# Mutating an antibody Fv against a Duganella HPt domain-containing protein

The target is an HPt domain-containing protein from unclassified Duganella, possibly just one domain of it: MATPVDPAFHDRLQVLRDKYAASVPERMAAIRDALVLCQGSLIPSHIEQLHHALHSVAGSAGSFGLAPLGDEARRIEQMVRGVLEAGAPWFGIEAAIHTLLQWADKDFGAGKIAAHD

The starting Fv, numbered sequentially along each chain, is: VH: EVQLQESGPSLVKPSQTLSLTCSVTGDSVSSDYWSWIRKFPGNKLEYMGYIDPDGETYYHPSLKSRISITRDTSKNQYYLQLNSVTTEDTATYYCASGKRQVWGAGTTVTVSS VL: DIVLTQSPATLSVTPGDSVSLSCRASQSVNKLVHWYQQKSHESPRLLIKYAEELLSGIPSRFSGSGSGTDFTLSINSVETEDFGMYFCQQGMDESVTFGGGTKLEIK

Computed backbone of the complex, before any changes:
């Protein structure tokens, strides 16, 4: 693709990427909160809430330059869907989410906006 | 309407590989979670594993070293391979869809010399 | 592995009786217990998931309850088509174990 003739387009795209990166802590909190609901009671509505929170990150992060975050969220989302759809065990999902949250907090925690790469 | 049918040998010798096919009609093998479950003599059930819409697999830990579940989207089939069988693997094997909760009729496999 | 113990092993009843089948886990499985029915010469059928959620198309005479370690499948007014094997399954640990089953048979 030819180099953009309009440098303002490049700046606008970067603004959107920065805004998304700033929202990552709130997105991780949604995943954490849904996990807490599941730990209290493993019922379909709580598991679906966890799925939705993971799906949201899996479906969006790559578009805003955070493909590794999106890919890991997708992997965990598939594990959660395995519980819902195929009778897969809950085992391992909590540990995977803990690892994701810890990694995201290191790179995107409160007061940090730098993208993980 | 989704239908599943198991096929494969009814007799396998010890140490051989058991290979079964599940033929799926009425749905795409790439659109659901597709499981293998077996029932031993004496009515004991065991969940063996599945293949998901992306082709990723889950295997029961007791079988992980010798099980493989694969699929062929062009034939709309998925497969079970169980290596190094013993008489303890004698069972009725079922294929099943996750979302539809539809099971095949089952196929009985005897492992005997 | 989490062990599921089903009792009784056999339950002999007359159509119209109401029955309860027990599934006890060796450690907490929260609500991750599923109930299956298998009639003679048929494949298993999922009846209830997450201890109490009836699958679509399952008659309302079936119900489930429990959380933690003690689970019950109830059949209100048993019908002739209900005779067969009933299994519970846990989804908490990676062993994904089934109970040994309860045979519901005609008296």
């Amino acid at each position: 693709m030819a180099t953009p003739v309009d440098p303002a387009f490049h700046d606008r795209l970067q603004v959107l990427r920065d805004k998304y990166a700033a929202s990552v802590p709130e997105r991780m909190a949604a995943i954490r909160d849904a996990l807490v609901l599941c730990q209290g009671s493993l019922i379909p509505s709580h598991i679906e809430q966890l799925h939705h929170a993971l799906h949201s990150v899996a479906g969006s992060a790559g578009s805003f330059g955070l493909a590794p975050l999106g890919d890991e969220a997708r992997r965990i989302e598939q594990m959660v869907r395995g519980v819902l759809e195929a009778g897969a065990p809950w085992f391992g999902i909590e540990a995977a989410i803990h690892t994701l949250l810890q990694w995201a907090d290191k790179d995107f925690g409160a007061g940090k906006i730098a993208a993980h790469d | 309407e989704v239908q599943l049918q198991e096929s494969g040998p009814s007799l396998v010798k010890p140490s051989q590989t058991l290979s079964l096919t599940c033929s799926v009609t009425g749905d795409s093998v790439s659109s659901d979670y597709w499981s293998w479950i077996r029932k031993f003599p004496g009515n004991k059930l065991e969940y063996m594993g599945y293949i998901d819409p992306d082709g990723e697999t889950y295997y029961h830990p007791s079988l992980k070293s010798r099980i493989s579940i694969t699929r062929d989207t062009s034939k709309n089939q998925y497969y079970l391979q169980l290596n190094s069988v013993t008489t303890e693997d004698t069972a009725t094997y079922y294929c099943a869809s996750g979302k539809r909760q539809v099971w095949g009729a089952g196929t009985t496999v005897t492992v005997s010399s | 592995d989490i062990v599921l113990t089903q009792s009784p092993a056999t339950l002999s009843v007359t159509p119209g009786d109401s029955v309860s089948l027990s599934c006890r886990a060796s450690q907490s499985v929260n609500k991750l217990v599923h109930w299956y029915q298998q009639k003679s010469h048929e494949s298993p059928r999922l009846l209830i998931k997450y201890a109490e959620e009836l699958l679509s198309g399952i008659p309302s005479r079936f119900s489930g309850s429990g959380s933690g370690t003690d689970f019950t499948l109830s059949i209100n007014s048993v019908e002739t088509e209900d005779f067969g094997m009933y299994f519970c399954q846990q989804g908490m640990d990676e062993s994904v174990t089934f109970g040994g089953g309860t045979k519901l048979e005609i008296k």

All structures and binding changes here are computed predictions, not measurements.

## Round 1: light M92S + S95Y

The model suggests that light M92S + S95Y leaves affinity far lower than in the starting design. In CDR-L3, Met92 lies against target Leu42 and Trp90 and forms a backbone hydrogen bond with target Phe91. The short, polar serine only grazes Trp90. Light position 95 makes no lasting contact either way, so losing methionine is the likelier cause.

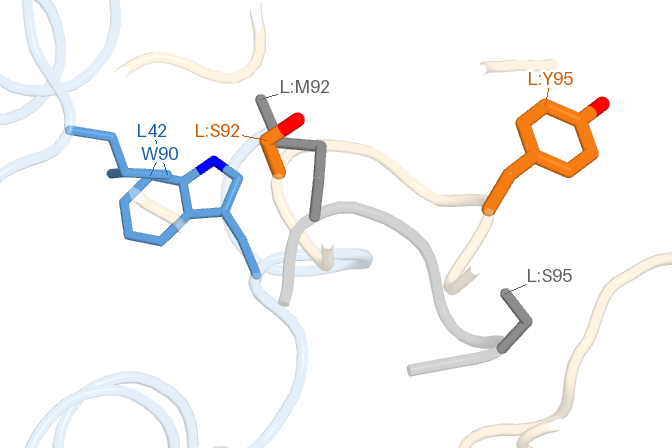
Light M92S + S95Y near target Leu42 and Trp90, with old side chains gray, new ones orange and target residues blue. Dashes in these pictures mark polar contacts in a single prediction; some don't hold up in repeat predictions, and the text doesn't count them.

## Round 2: light L55E

Light L55E is predicted to enhance affinity and becomes the current lead. Neither leucine nor glutamate at this CDR-L2 position touches the target consistently, and heavy Tyr33 loses its hydrogen bond to target Gln78. The contacts do not explain the gain.

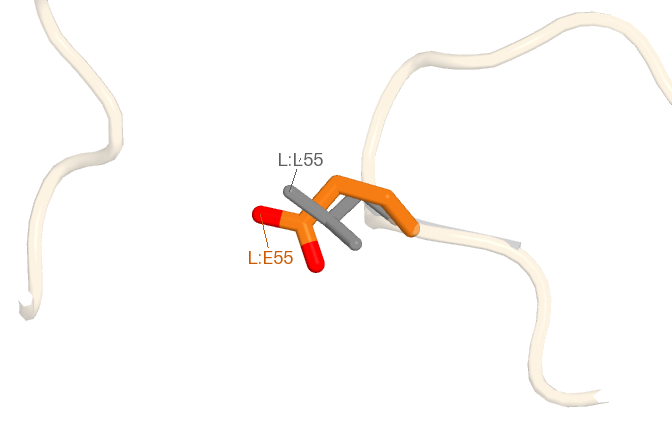
Light L55E, with no target residue close enough to draw.

## Round 3: heavy Y50I + D54H, light L32Y

With heavy Y50I + D54H and light L32Y, the modelled complex is about as tight as the current lead, which stays. Light Tyr32 keeps leucine's contacts with target Leu42 and Trp90, reaches Val83, and hydrogen-bonds to the backbone of Gly87 and Ala88. In CDR-H2, Ile50 gives up target Ala88, and His54 touches target Gln78 without aspartate's hydrogen bond. Gains and losses may cancel.

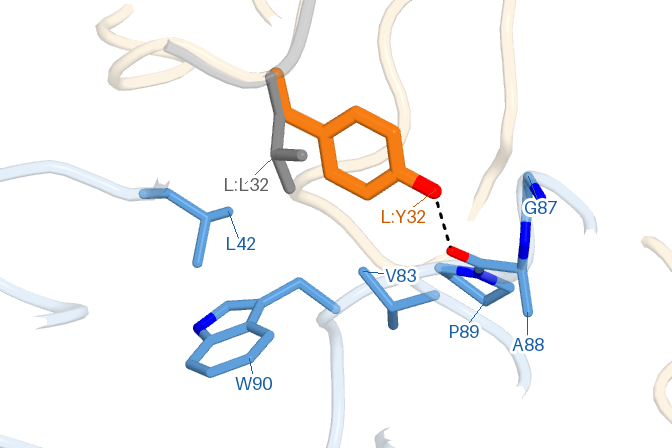
Light L32Y with target Leu42, Val83, Gly87, Ala88 and Trp90.

## Round 4: light L32I + E55L + M92S

For light L32I + E55L + M92S, the prediction is sharply reduced binding. Ile32 in CDR-L1 holds target Leu42 but loses Trp90, while Ser92 again surrenders methionine's contacts. Stripping nonpolar cover from Trp90 is probably costly, although undoing the favorable L55E may contribute too.

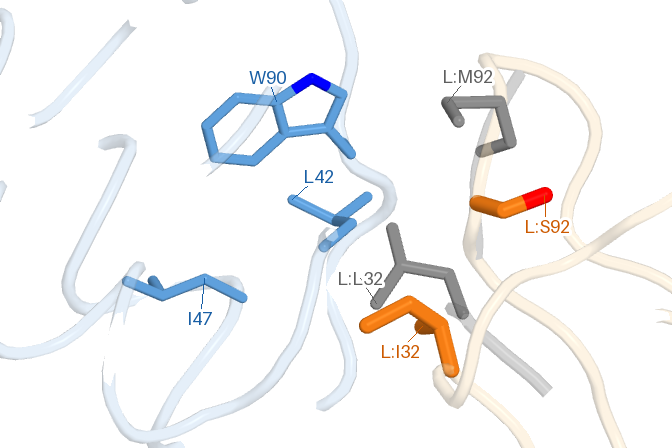
Light M92S + L32I with target Leu42, Ile47 and Trp90.

## Round 5: heavy Y33W, light E94A

The variant with heavy Y33W and light E94A brings no predicted gain or loss and is set aside. In CDR-H1, Trp33 covers target Arg81, Gly82 and Ala86 as tyrosine does, trading Glu85 for Gln78. Light Ala94 still meets target Phe91, suggesting that this contact needs no charge.

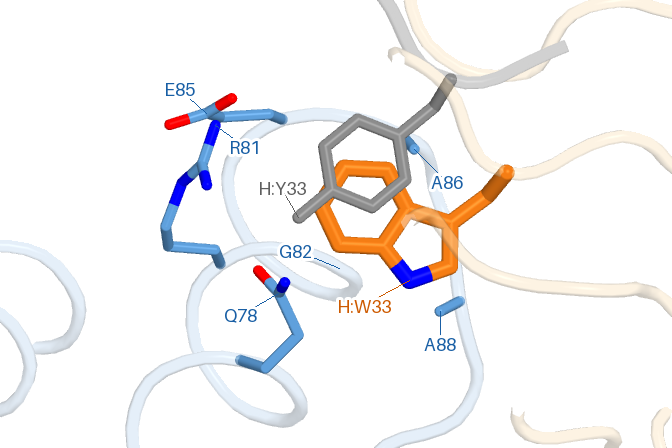
Heavy Y33W with target Gln78, Arg81, Gly82, Glu85 and Ala86.

## Round 6: light Y50W

The model suggests that light Y50W lowers affinity. Tyr50 in CDR-L2 rests on target Pro44 and Ile47, and tryptophan adds Leu42, Val83 and Leu84. However, light Asn30 loses its hydrogen bond to the target Gln39 backbone, and heavy-chain contacts rearrange. The bulky indole may displace the rest of the interface: touching more residues need not mean fitting better.

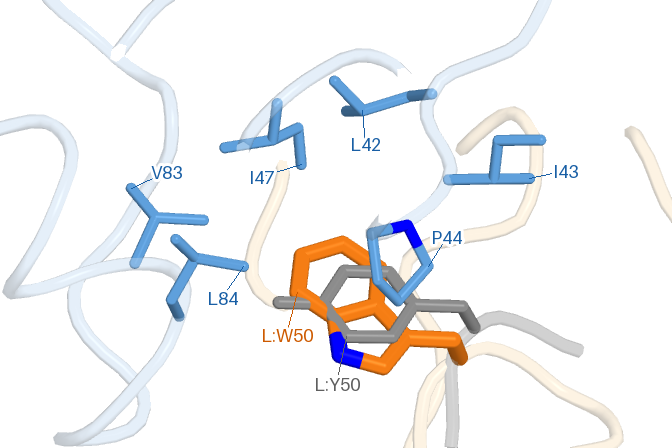
Light Y50W with target Leu42, Pro44, Ile47, Val83 and Leu84.

## Round 7: light N30V + E53T + G91I

Light N30V + E53T + G91I appears to diminish predicted affinity greatly. Val30 has no side-chain amide and loses asparagine's hydrogen bonds to the backbone of target Gln39 and Leu42. Thr53 no longer reaches target Pro44. Ile91 keeps glycine's backbone bond with target Trp90 and adds contact with Gly87. No single mutation can be blamed.

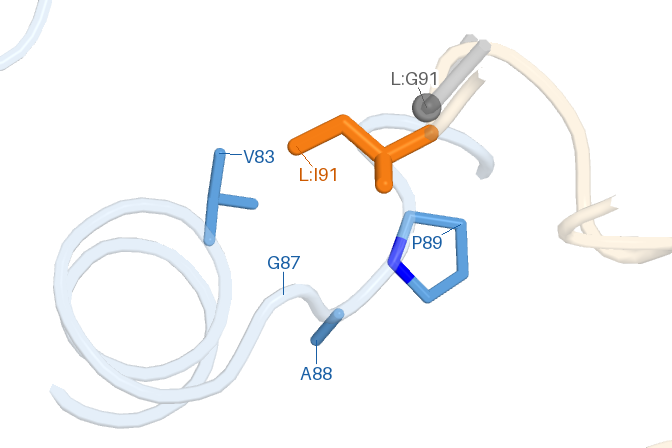
Light G91I with target Val83, Gly87, Ala88 and Pro89.

## Round 8: heavy Y50F, light D93W

The complex carrying heavy Y50F and light D93W is predicted to bind less tightly than the current lead. Without its hydroxyl, the heavy-chain ring keeps target Ala88 but loses Ala86. Light Trp93, like aspartate, only brushes target Pro89 and Phe91, and neighboring light Met92 loses target Leu42. The added bulk seems to find nothing to fill.

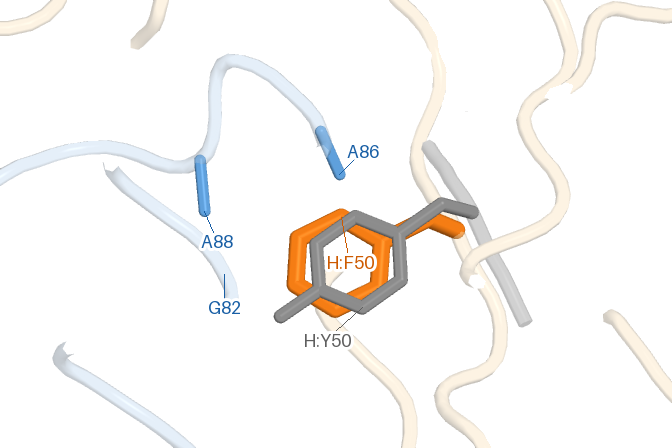
Heavy Y50F with target Gly82, Ala86 and Ala88.

## Round 9: heavy K99Y, light N30S + E94F

For heavy K99Y with light N30S + E94F, the prediction is reduced binding. Tyr99 in CDR-H3 adds a hydrogen bond to target Glu85, and light Phe94 extends from target Phe91 to Pro89. Against these gains, light Ser30 loses target Ser41 and the bond to the Gln39 backbone, while heavy Tyr47 and Tyr50 release target Ala86.

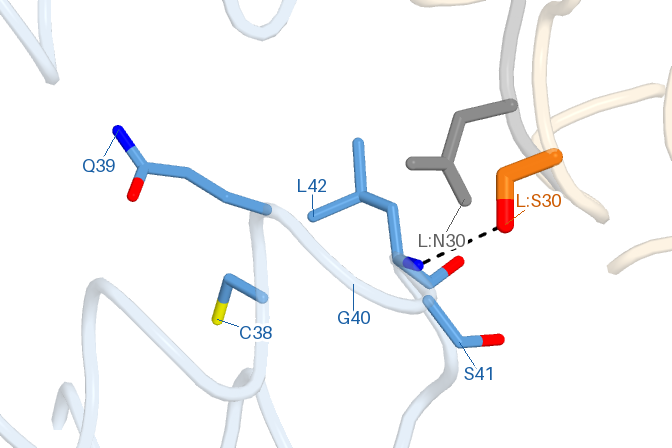
Light N30S with target Gln39, Gly40, Ser41 and Leu42.

## Round 10: heavy G98V, light Y50W + D93Y

The variant with heavy G98V and light Y50W + D93Y is dropped, with far weaker predicted binding. Heavy Val98 reaches target Ala86 and Gly87, which glycine does not, but adjacent heavy Lys99 loses target Glu85. Light Tyr93 scarcely meets target Phe91, and light Met92 again loses target Leu42. Light Y50W is already unfavorable alone, and the other enlargements may add crowding.

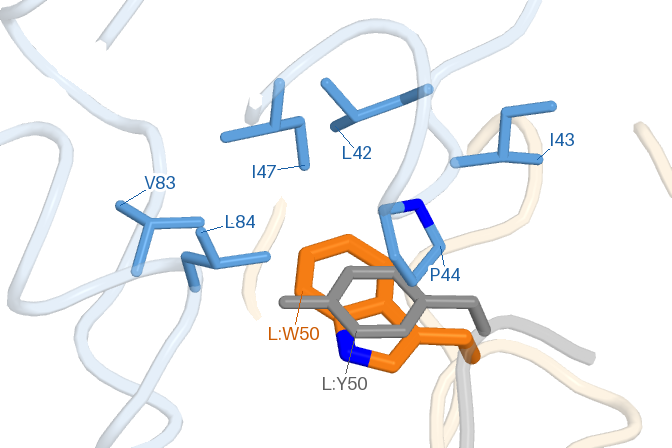
Light Y50W with target Leu42, Pro44, Ile47 and Val83.

## Round 11: light N30S

The model suggests that light N30S alone leaves affinity lower than before. Serine keeps the hydrogen bond to the target Leu42 backbone but loses the one to Gln39, along with the Ser41 contact. Asparagine's longer amide probably spans this stretch better, which would also fit the losses with serine and valine in rounds 9 and 7.

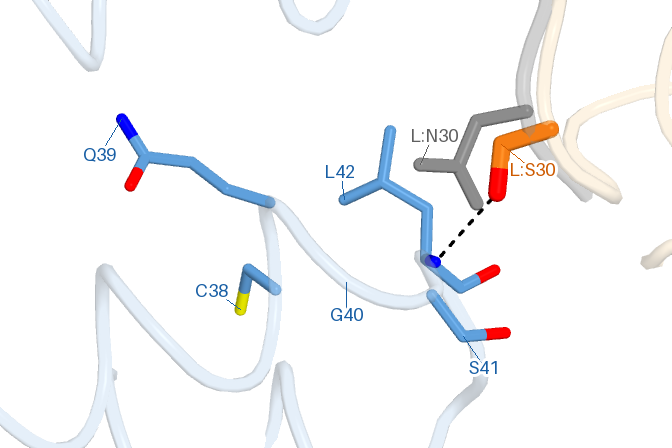
Light N30S with target Gln39, Gly40, Ser41 and Leu42.

## Round 12: heavy D54S, light E94Q

Heavy D54S with light E94Q seems to leave predicted affinity intact, and the current lead stays. Heavy Ser54 loses aspartate's hydrogen bond to target Gln78, while light Gln94 still touches target Phe91. Neither acidic group looks essential, though a new bond from heavy Tyr33 to the target Gly82 backbone may compensate.

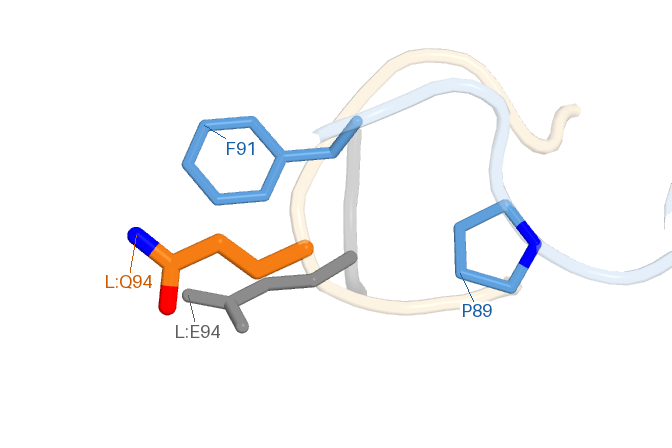
Light E94Q with target Pro89 and Phe91.

## Round 13: heavy Y33F, light K31R

With heavy Y33F and light K31R, the complex is expected to bind about as tightly as the current lead, so neither is kept. Heavy Phe33 preserves tyrosine's contacts with target Arg81, Gly82, Glu85 and Ala86, suggesting that the ring matters more than the hydroxyl. Light Arg31 lies against target Ile43 just as lysine does.

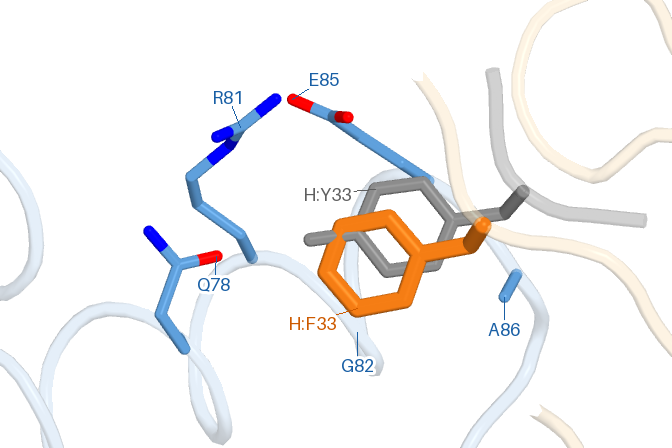
Heavy Y33F with target Arg81, Gly82, Glu85 and Ala86.

## Round 14: light Y50F + G91F

For light Y50F + G91F, the prediction is enhanced binding, and the pair joins L55E in the current lead. Phe50 keeps target Pro44 and exchanges Ile47 for Val83 and Leu84. Phe91 retains the backbone bond with target Trp90 and lays a ring against Val83, Gly87 and Ala88, where glycine offers no side chain. Burying this nonpolar patch plausibly helps, but neither mutation is tested alone.

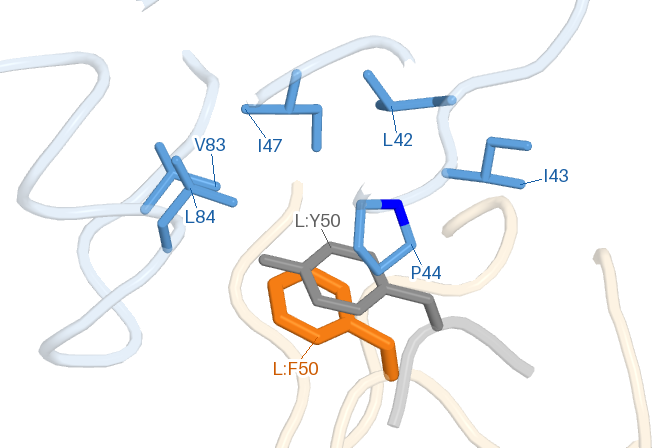
Light Y50F with target Pro44, Ile47, Val83 and Leu84.

## Round 15: heavy S30T

The heavy S30T variant shows no predicted gain or loss and is not carried forward. Neither serine nor threonine at this CDR-H1 position makes lasting contact with the target, so the extra methyl group apparently has little to act on.

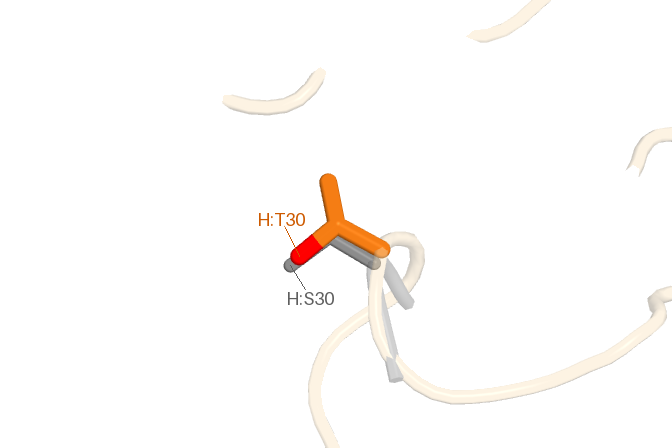
Heavy S30T, with no target residue close enough to draw.

## Round 16: heavy Y33W + Q101D, light K31F

The model suggests that heavy Y33W + Q101D with light K31F raises affinity, and all are kept. Light Phe31 adds target Ser41 to the Ile43 contact. Heavy Trp33 still covers target Arg81, Gly82 and Ala86 but gives up tyrosine's hydrogen bonds to Gln78 and Gly82. Heavy Asp101 loses glutamine's faint contact with target Glu85.

Elsewhere, light Asn30 and heavy Asp54 regain hydrogen bonds to the target, and heavy Asp32 no longer sits near the like-charged target Glu85. The credit cannot be divided among the mutations.

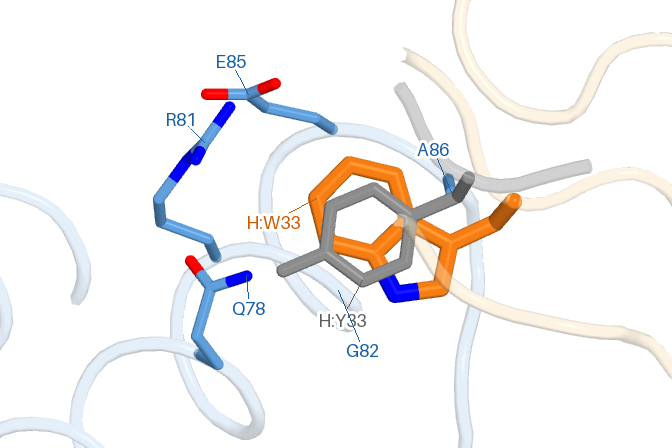
Heavy Y33W with target Gln78, Arg81, Gly82, Glu85 and Ala86.

## The resulting design

The best design overall carries heavy Y33W + Q101D and light K31F + Y50F + L55E + G91F. It has a confidently modelled interface and is predicted to bind far better than the start.

Its sequence is: VH: EVQLQESGPSLVKPSQTLSLTCSVTGDSVSSDWWSWIRKFPGNKLEYMGYIDPDGETYYHPSLKSRISITRDTSKNQYYLQLNSVTTEDTATYYCASGKRDVWGAGTTVTVSS VL: DIVLTQSPATLSVTPGDSVSLSCRASQSVNFLVHWYQQKSHESPRLLIKFAEELESGIPSRFSGSGSGTDFTLSINSVETEDFGMYFCQQFMDESVTFGGGTKLEIK

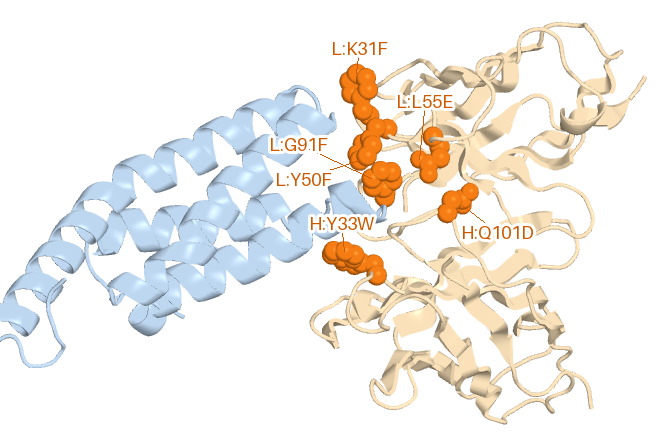
The whole final complex, with the target pale blue, the binder pale orange and side chains that differ from the start as orange spheres.

## What this target wants from a binder

The predictions favor nonpolar cover for target Leu42 and Trp90, supplied by light Leu32 and Met92, with backbone hydrogen bonds from light positions 91 and 92 to target Trp90 and Phe91. They also favor asparagine at light 30, whose amide reaches the target backbone around Leu42. Phenylalanines at light 50 and 91 together suit the target patch formed by Pro44, Ile47, Val83, Leu84, Gly87 and Ala88. Glutamate is preferred to leucine at light 55, for reasons the contacts leave open.

Heavy 33 accepts any of the aromatic rings tried against target Arg81, Gly82 and Ala86. Light 31 and 94 also look permissive, as does heavy 54, although its aspartate forms a salt bridge with target Arg74 in the final model.

The predictions argue against tryptophan at light 50 and serine at light 30, each unfavorable alone. Serine at light 92 and large aromatics at light 93 also look best avoided, though that evidence comes only from combined mutations.